User: How does this 87-residue minibinder sit on its target, Immunity protein 41 from Paenibacillus?

Target: MKNIKEKILDEVTAGEGSFLIEIRIELNWDHYKFQNLLLLLNEFLKTNEAGDYLERELSAGIWYVTNFIPHWTSHESFRKSNNYSEEYYRSAYELLEFIASWYFMGHCPFIGDDMNSEIMKLRELI

Starting design: MTEEERKEAIKQAILDLVDHNRDYYKLKHAELQKVAGNKDARIKIGLIEGFFVTLEEIERRAKEGKDLEELHIYAKQQMKIIFYAVP

The predicted pose of the binder on its target:
């Protein structure tokens, strides 16, 4: 059974069935796969005490996905293949920015040190 | 949906993949050229240039309209290969 960090590494390296491989190869944004990716990162950040240093493999993966997803999915070929509003994408990218900020700066931008409700609200824009 | 409509949809899916990957890797290629003194960067540049040739071939075959389902699978496989080599 994989721990949270191993699951994140599978996602950020575009493992089979991951959100990342699906947007990259299928040009398909699966909302629930994206939501599950964010929930996994949220749980990692909540339970992983912010230390004074970052692991290279994990930090490279988190930097990569938080930059790749907005860049790749903003292309017109991607947008025409998916039925989400511009508000949906804008909110999704903002959540990625908050995840990156939390990971790299070491503190959650939201009261309660949890992004769960913000992540779950994204569905409302579908 | 008619068979012709289905084939046209597959063709357009392939062409969309080609356009998207061409645009992405053109930018990546330009970025790597700035650091072409680095051996790893030169290897990646060569892989991308080979991939551009592959994209041209996929595009040509898609426009010919034969074996589109097989071509679609092939295109995705090639895009996985370059993605894992030069993400």
């Amino acid at each position: 059974m994989k721990n949270i960090k191993e699951k994140i590494l599978d996602e950020v390296t575009a493992g089979e069935g991951s959100f990342l491989i699906e947007i990259r190869i299928e040009l398909n944004w699966d909302h629930y796969k994206f939501q599950n990716l964010l929930l996994l990162l949220n749980e990692f950040l909540k339970t992983n005490e912010a230390g004074d240093y970052l692991e290279r493999e994990l930090s490279a993966g988190i930097w990569y996905v938080t930059n790749f997803i907005p860049h790749w999915t903003s292309h017109e070929s991607f947008r025409k293949s998916n039925n989400y509003s511009e508000e949906y994408y804008r909110s999704a990218y903002e959540l990625l920015e908050f995840i990156a900020s939390w990971y790299f700066m070491g503190h959650c931008p939201f009261i309660g040190d949890d992004m769960n409700s913000e992540i779950m609200k994204l569905r409302e824009l579908i | 949906m008619t068979e012709e409509e289905r084939k046209e949809a597959i063709k357009q899916a392939i062409l969309d993949l080609v356009d998207h990957n061409r645009d992405y890797y053109k930018l990546k290629h330009a970025e790597l050229q700035k650091v072409a003194g680095n051996k790893d960067a030169r290897i990646k540049i060569g892989l991308i240039e080979g991939f551009f040739v592959t994209l041209e071939e996929i595009e040509r075959r898609a426009k010919e309209g034969k074996d589109l389902e097989e071509l679609h699978i092939y295109a995705k496989q090639q895009m996985k290969i370059i993605f894992y080599a030069v993400p």

Reply: Binder helix 1 lies against the target's Leu27, Trp72 and His75, while helix 3 covers the target's Ala14, Ile21 and Ile25. Salt bridges add to both contacts. All structures and binding effects here are computed, not measured.

User: Weaker or stronger: the binder with His20 to Tyr, Tyr25 to Glu and Phe83 to Glu? His20 nestles against target Trp72, Tyr25 hydrogen-bonds to target Arg24, and Phe83 covers the patch around target Ile21.

Reply: Much weaker, by prediction. No reliable pose emerges, though putting a charge on a largely hydrophobic patch is plausibly costly.

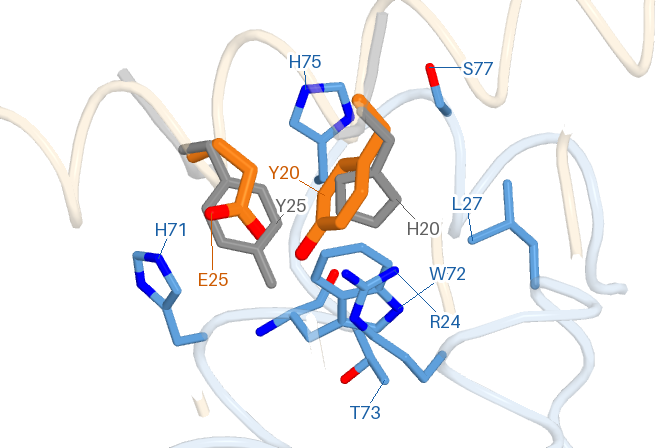
His20 to Tyr and Tyr25 to Glu, overlaid on the earlier pose near target Arg24 and Trp72, with old side chains gray, new ones orange and target residues blue. Each close-up shows one of several predicted models, with close polar atoms joined by dashes; a bond that most other predictions lack is treated as absent in the text.

User: Is Asp19 to Ser with Asn21 to Ile an improvement? Asp19 grazes target His75 and Ser77; Asn21 hydrogen-bonds to target Arg24.

Reply: No, it's predicted to be on par. Ile21 rests on target Trp72, perhaps offsetting lost hydrogen bonds to target Arg24.

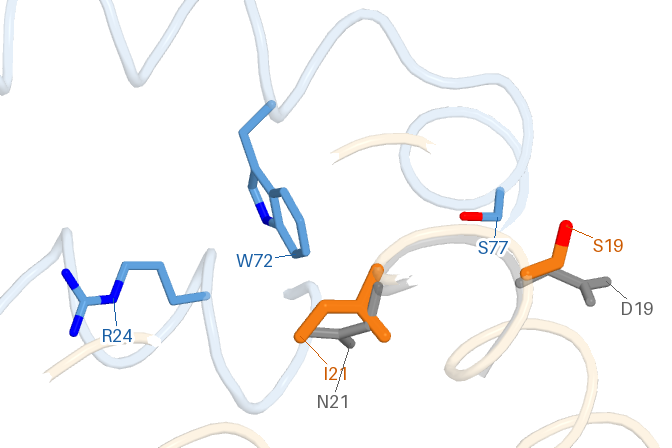
Asn21 to Ile and Asp19 to Ser, with target Arg24, Trp72 and Ser77.

User: What's the likely effect of Leu17 to Tyr and Pro87 to Trp? The originals lean on target Leu27 and Tyr64, respectively.

Reply: Likely a large loss in binding. Both contacts persist, and Tyr17 hydrogen-bonds to target Ile25's backbone, while binder Asn21 loses its hydrogen bond. These contacts hardly explain such a drop.

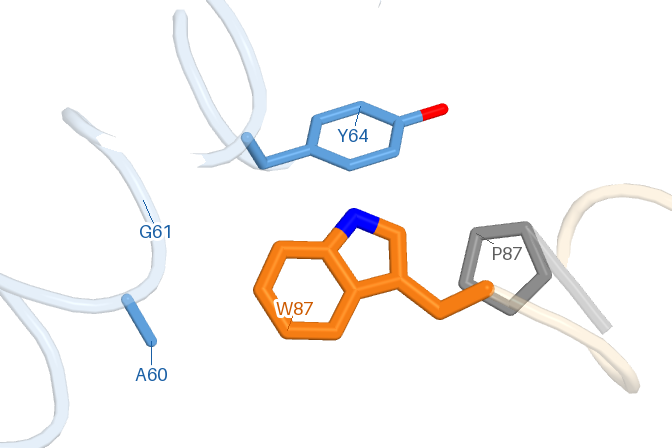
Pro87 to Trp beside target Tyr64.

User: Do Tyr24 to Gln, Lys76 to Arg and Lys80 to Val give better affinity? Tyr24 lies against target Phe68, His71 and Trp72; the lysines pair with target Glu26 and Glu16.

Reply: No, far poorer predicted affinity. Arg76 keeps its salt bridge, but Val80 cannot. Gln24 bonds to target His71's backbone and packs only against target Trp72. Lost ring contacts and charge pairing may both matter.

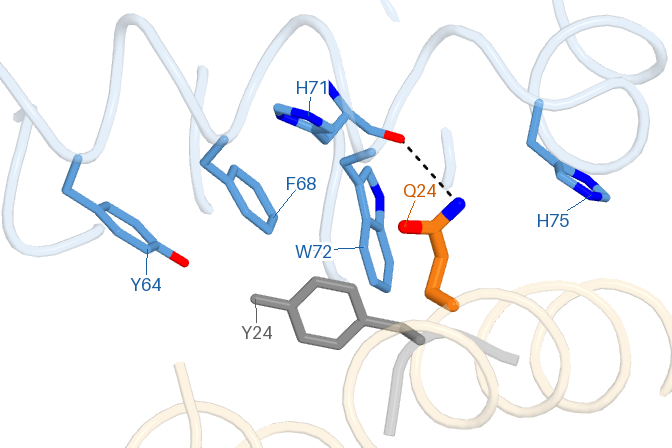
Tyr24 to Gln among target Phe68, His71 and Trp72.

User: Is the variant with Asp19 to Asn and Leu27 to Gln predicted to bind more strongly? Asp19 skims target His75 and Ser77; binder Leu27 skims target His71.

Reply: No, it appears comparable. Asn19 stays peripheral, and Gln27 hydrogen-bonds to target His71, perhaps merely replacing a bond to water.

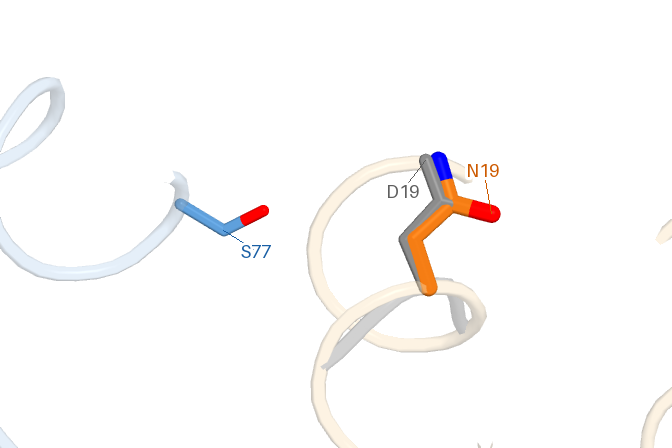
Asp19 to Asn near target Ser77.

User: Does Asp16 to Ile with Tyr24 to Gln help, hurt or do nothing? Asp16 forms a salt bridge with target Lys80, and Tyr24 meets the target's aromatic cluster.

Reply: It hurts predicted binding. Ile16 scarcely reaches the target, and Gln24 again trades ring packing for a backbone hydrogen bond. Either could be responsible.

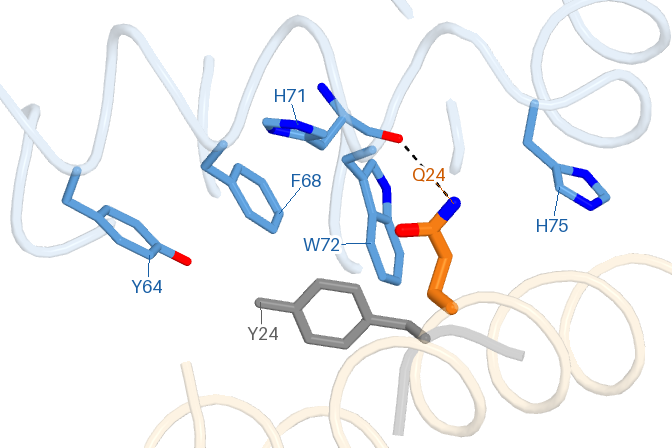
Tyr24 to Gln facing target Phe68, His71 and Trp72.

User: Weaker or stronger with Leu17 to Gln, Lys76 to Val and Phe83 to Thr? The originals contact target Leu27, Glu26 and the Ile21 patch, respectively.

Reply: Much weaker, as modelled. Gln17 and Thr83 gain hydrogen bonds, but Val76 loses the salt bridge and Thr83 packs only against target Arg24. The new bonds apparently cannot compensate.

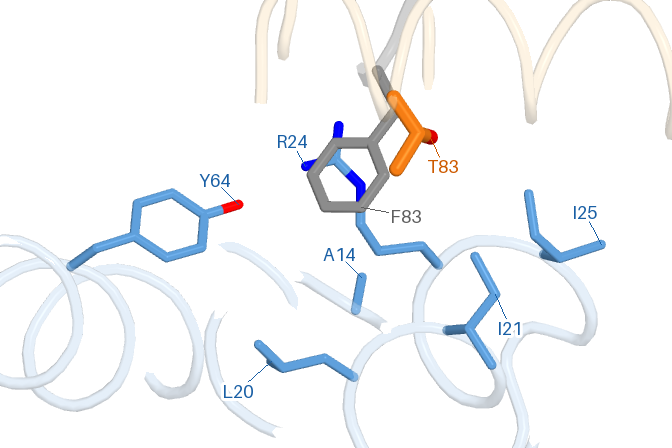
Phe83 to Thr, with target Ala14, Ile21, Arg24 and Tyr64.

User: Is Asp23 to Ala with Tyr24 to Leu an improvement? Asp23 hydrogen-bonds to target His75, beside Tyr24's three aromatic partners.

Reply: No, it's predicted to be a big step backward. Ala23 loses the bond, and Leu24 retains only target Trp72, suggesting that hydrophobicity alone is insufficient here.

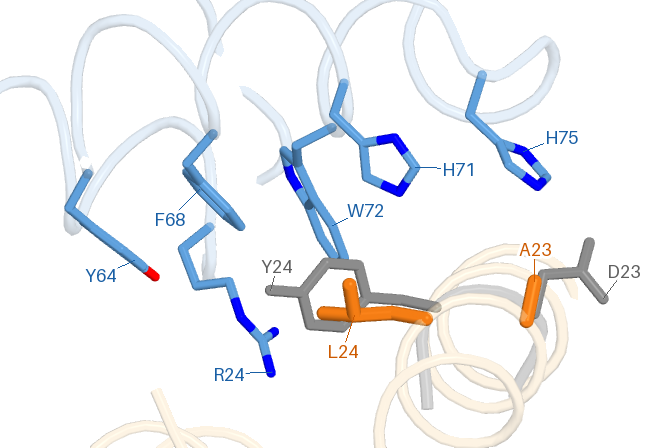
Tyr24 to Leu and Asp23 to Ala, with target Phe68, Trp72 and His75.

User: What's the likely effect of Leu27 to Met, Phe83 to Leu and Tyr84 to Phe? Binder Leu27 grazes target His71, Phe83 spans its hydrophobic patch, and Tyr84 hydrogen-bonds to target Ala14's backbone.

Reply: Likely a gain in binding, and all three enter the working design, until now the starting sequence. Met27 settles against target His71, Leu83 keeps target Ala14 and Arg24, and Phe84 loses the hydrogen bond. Methionine's flexible reach may help, but no substitution is isolated.

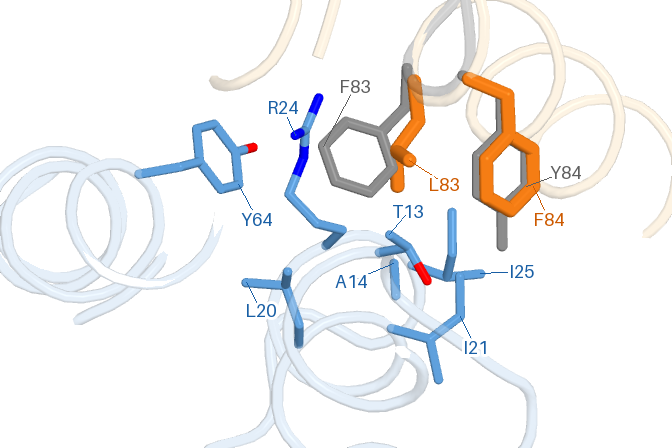
Phe83 to Leu and Tyr84 to Phe, with target Ala14, Ile21 and Arg24.

User: Do Met79 to Phe and Val86 to Phe give better affinity than this working design has? The originals just brush target Ile25 and Arg24, respectively.

Reply: No, poorer computed affinity. Phe79 remains marginal and Phe86 finds no lasting partner. The contacts leave the loss unexplained.

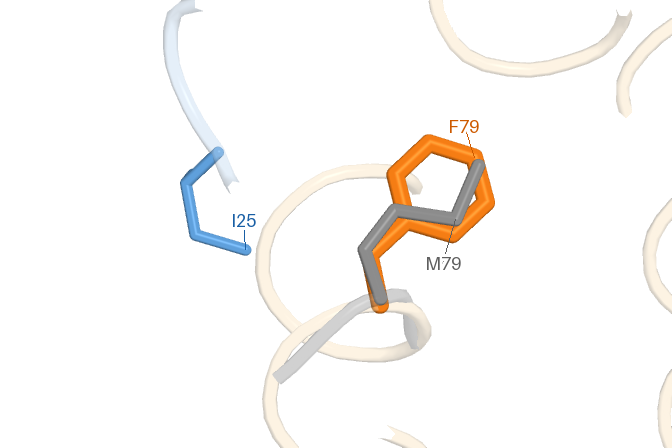
Met79 to Phe beside target Ile25.

User: Are Gln12 to Met, Asp19 to Arg and Lys76 to Ile predicted to strengthen binding? Gln12 grazes target Lys80, Asp19 grazes target His75 and Ser77, and Lys76 pairs with target Glu26.

Reply: No, the variant appears to bind far more weakly. Its placement is uncertain, but removing Lys76's charge is a plausible contributor.

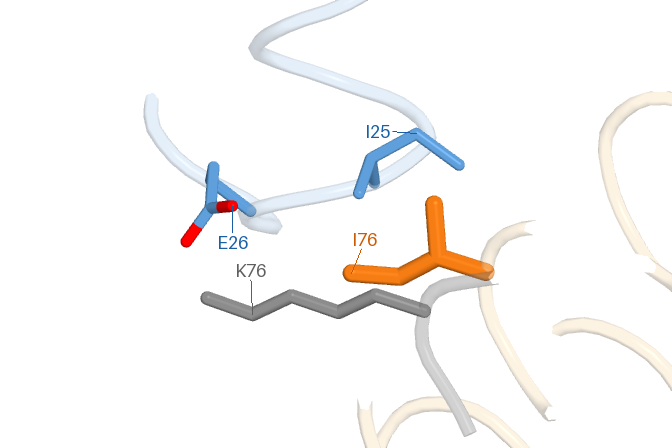
Lys76 to Ile near target Ile25 and Glu26.

User: How would you rate His20 to Val with Phe52 to Leu? His20 touches target Leu27, Trp72 and His75 and bonds to that tryptophan's backbone; Phe52, on helix 2, has no steady target partner.

Reply: The pair helps predicted binding and joins the working design. Val20 keeps those packing partners and adds target Ser77, which binder Asp16 now packs against and Asp19 hydrogen-bonds to. Compact valine may seat the helix better, though Leu52 could contribute indirectly.

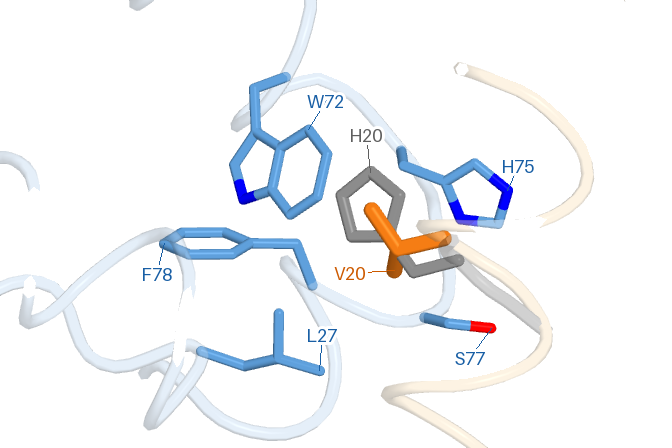
His20 to Val among target Leu27, Trp72, His75 and Ser77.

User: Weaker or stronger with Tyr24 to Met, Tyr25 to Ile and Lys76 to Glu? The originals engage the target's aromatic cluster, Arg24 and Glu26, respectively.

Reply: Far weaker in the prediction, with no dependable pose. Glu76 would probably repel target Glu26, compounding the removal of both rings.

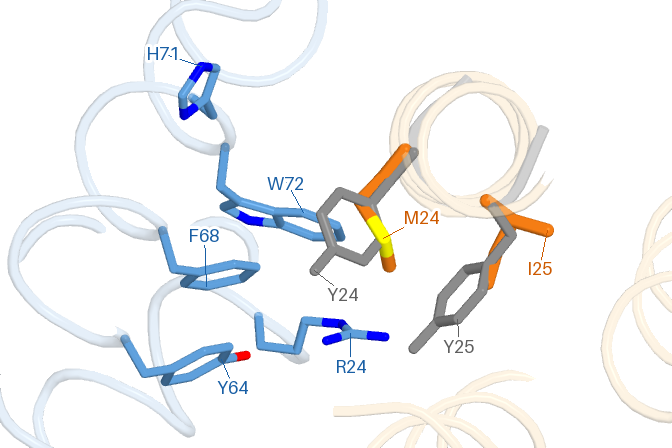
Tyr24 to Met and Tyr25 to Ile, with target Arg24, Phe68 and Trp72.

User: Is Asp16 to Leu with Lys76 to Leu an improvement? These form salt bridges with target Lys80 and Glu26.

Reply: No, it's a predicted step backward. The leucines preserve packing against target Ser77 and Ile25, which points to the missing charges as the cost.

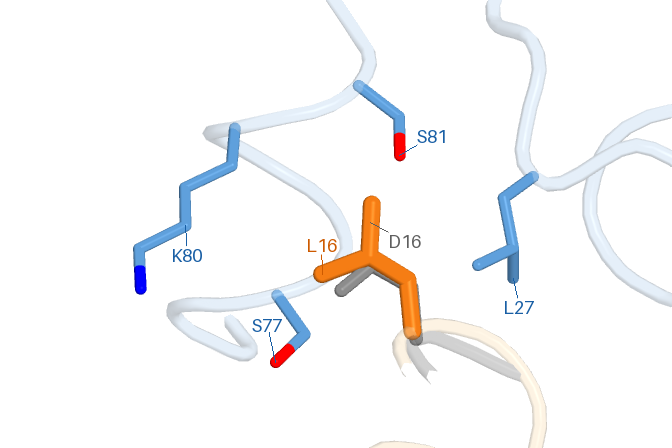
Asp16 to Leu near target Ser77 and Lys80.

User: What's the likely effect of Asp19 to Leu, Lys80 to Ile and Pro87 to Ser? Asp19 hydrogen-bonds to target Ser77; binder Lys80 and Pro87 rest on target Ile25 and Tyr64.

Reply: A large loss in binding is expected. Ile80 still meets target Ile25, but Leu19 loses the hydrogen bond and Ser87 leaves target Tyr64. Both losses may contribute.

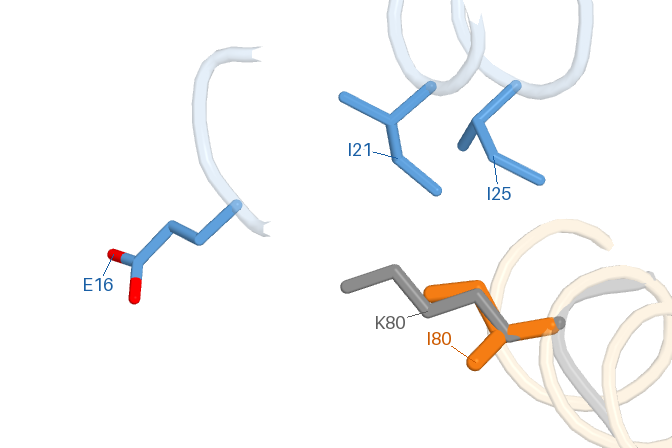
Binder Lys80 to Ile, with target Glu16, Ile21 and Ile25.

User: Do Leu83 to Ile and Phe84 to Arg give better affinity? Leu83 sits against target Ala14 and Arg24; Phe84 only skims the surface around target Ala14.

Reply: No, about equal predicted affinity. Ile83 meets target Arg24 and Ile25, seemingly an even trade. Arg84 makes no stable contact, but there was little to lose.

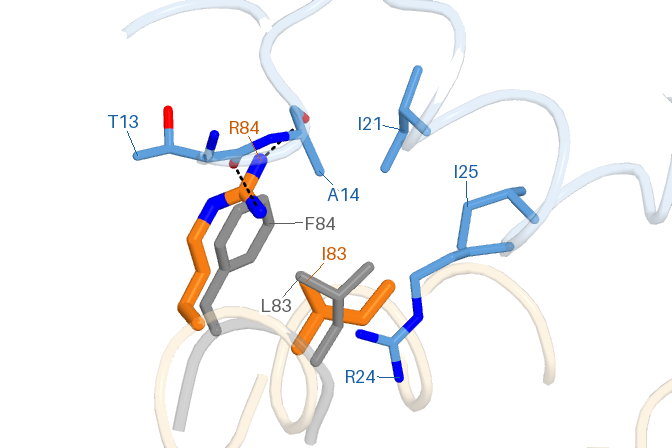
Leu83 to Ile and Phe84 to Arg, with target Ala14, Arg24 and Ile25.

User: Is binding predicted to strengthen with Asp19 to Gln, Tyr25 to Gln and Leu83 to Gln? The first two hydrogen-bond to target Ser77 and Arg24; Leu83 touches target Ala14 and Arg24.

Reply: No, it appears weaker. Both hydrogen bonds disappear and Gln83 loses target Ala14, so the cost may be shared.

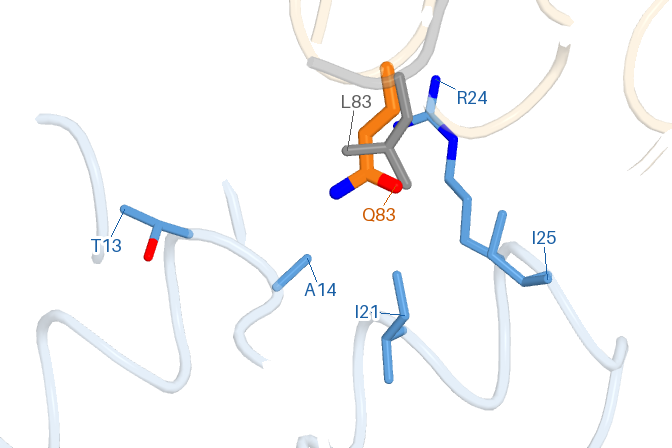
Leu83 to Gln near target Ala14 and Arg24.

User: Rate Asn21 to Ser, Tyr25 to Phe and Pro87 to Ser: helps, hurts or neutral? Asn21 now grazes target Trp72, Tyr25 bonds to target Arg24, and Pro87 rests on target Tyr64.

Reply: It hurts predicted binding greatly. Phe25 lacks the hydrogen-bonding hydroxyl, Ser87 hardly reaches target Tyr64, and binder Tyr24 loses target His71. Small deletions may loosen several contacts together.

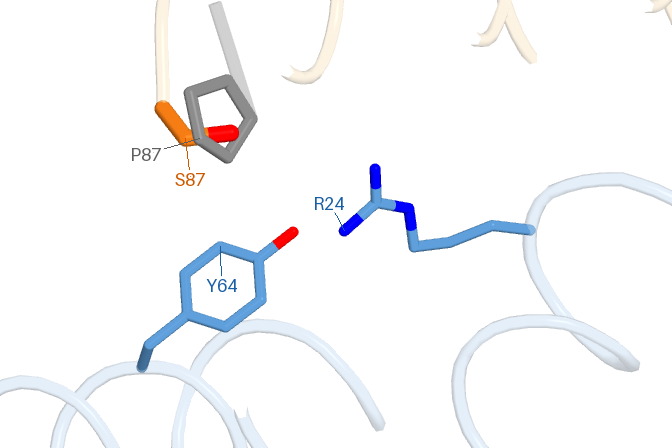
Pro87 to Ser, with target Arg24 and Tyr64.

User: Weaker or stronger with Asp16 to Glu and Asn21 to Val? Asp16 contacts target Ser77 and Lys80; Asn21 brushes target Trp72.

Reply: Much weaker, as computed. Yet Glu16 keeps the salt bridge and adds a hydrogen bond to target Ser81, while Val21 packs against target Trp72. The contacts don't account for this result.

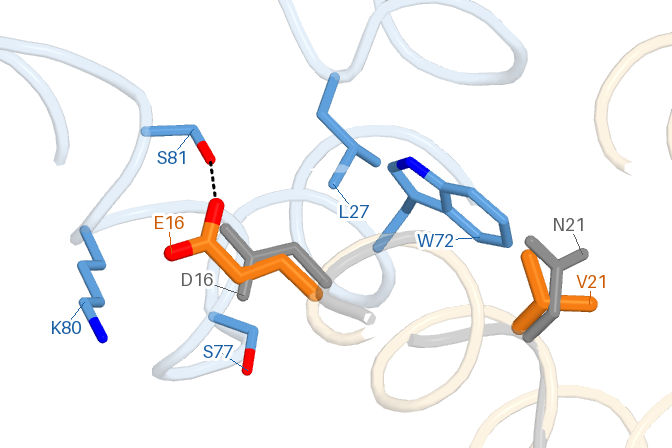
Asp16 to Glu and Asn21 to Val, with target Trp72, Lys80 and Ser81.

User: Which design comes out best overall?

Reply: The working design carrying His20 to Val, Leu27 to Met, Phe52 to Leu, Phe83 to Leu and Tyr84 to Phe. It is predicted to bind far better than the start, with a confidently modelled interface.

Final design: MTEEERKEAIKQAILDLVDVNRDYYKMKHAELQKVAGNKDARIKIGLIEGFLVTLEEIERRAKEGKDLEELHIYAKQQMKIILFAVP

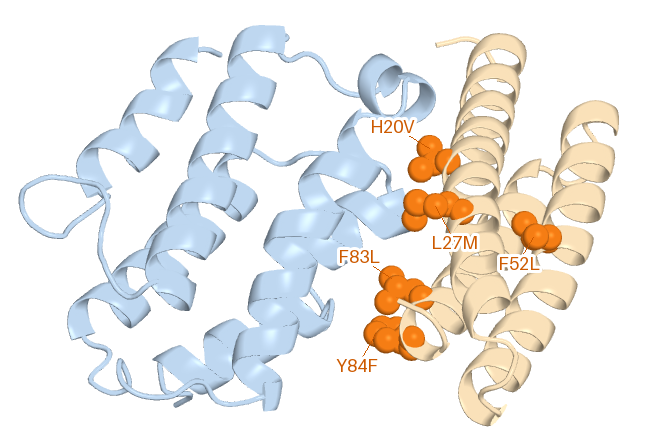
The final complex, with the target pale blue, the binder pale orange and side chains that differ from the start as orange spheres.

User: What does this target want from a binder?

Reply: On helix 1, the predictions favor compact, nonpolar Val20 between target Leu27 and Trp72, aromatic Tyr24 against target Phe68, His71 and Trp72, and flexible Met27 on target His71. Around them, binder Asp16 pairs with target Lys80, while Asp19, Asp23 and Tyr25 hydrogen-bond to target Ser77, His75 and Arg24.

On helix 3, they favor a positive charge at 76 for target Glu26 and leucine or isoleucine at 83, with Pro87 in the following loop resting on target Tyr64. Binder position 84 appears tolerant.

They disfavor variants that remove Tyr24's ring, strip the charge from Asp16 or Lys76, put polar residues at 83, or add bulky rings to the tail. Because substitutions come in groups, these preferences are inferences, and extra contacts alone do not ensure better predicted binding.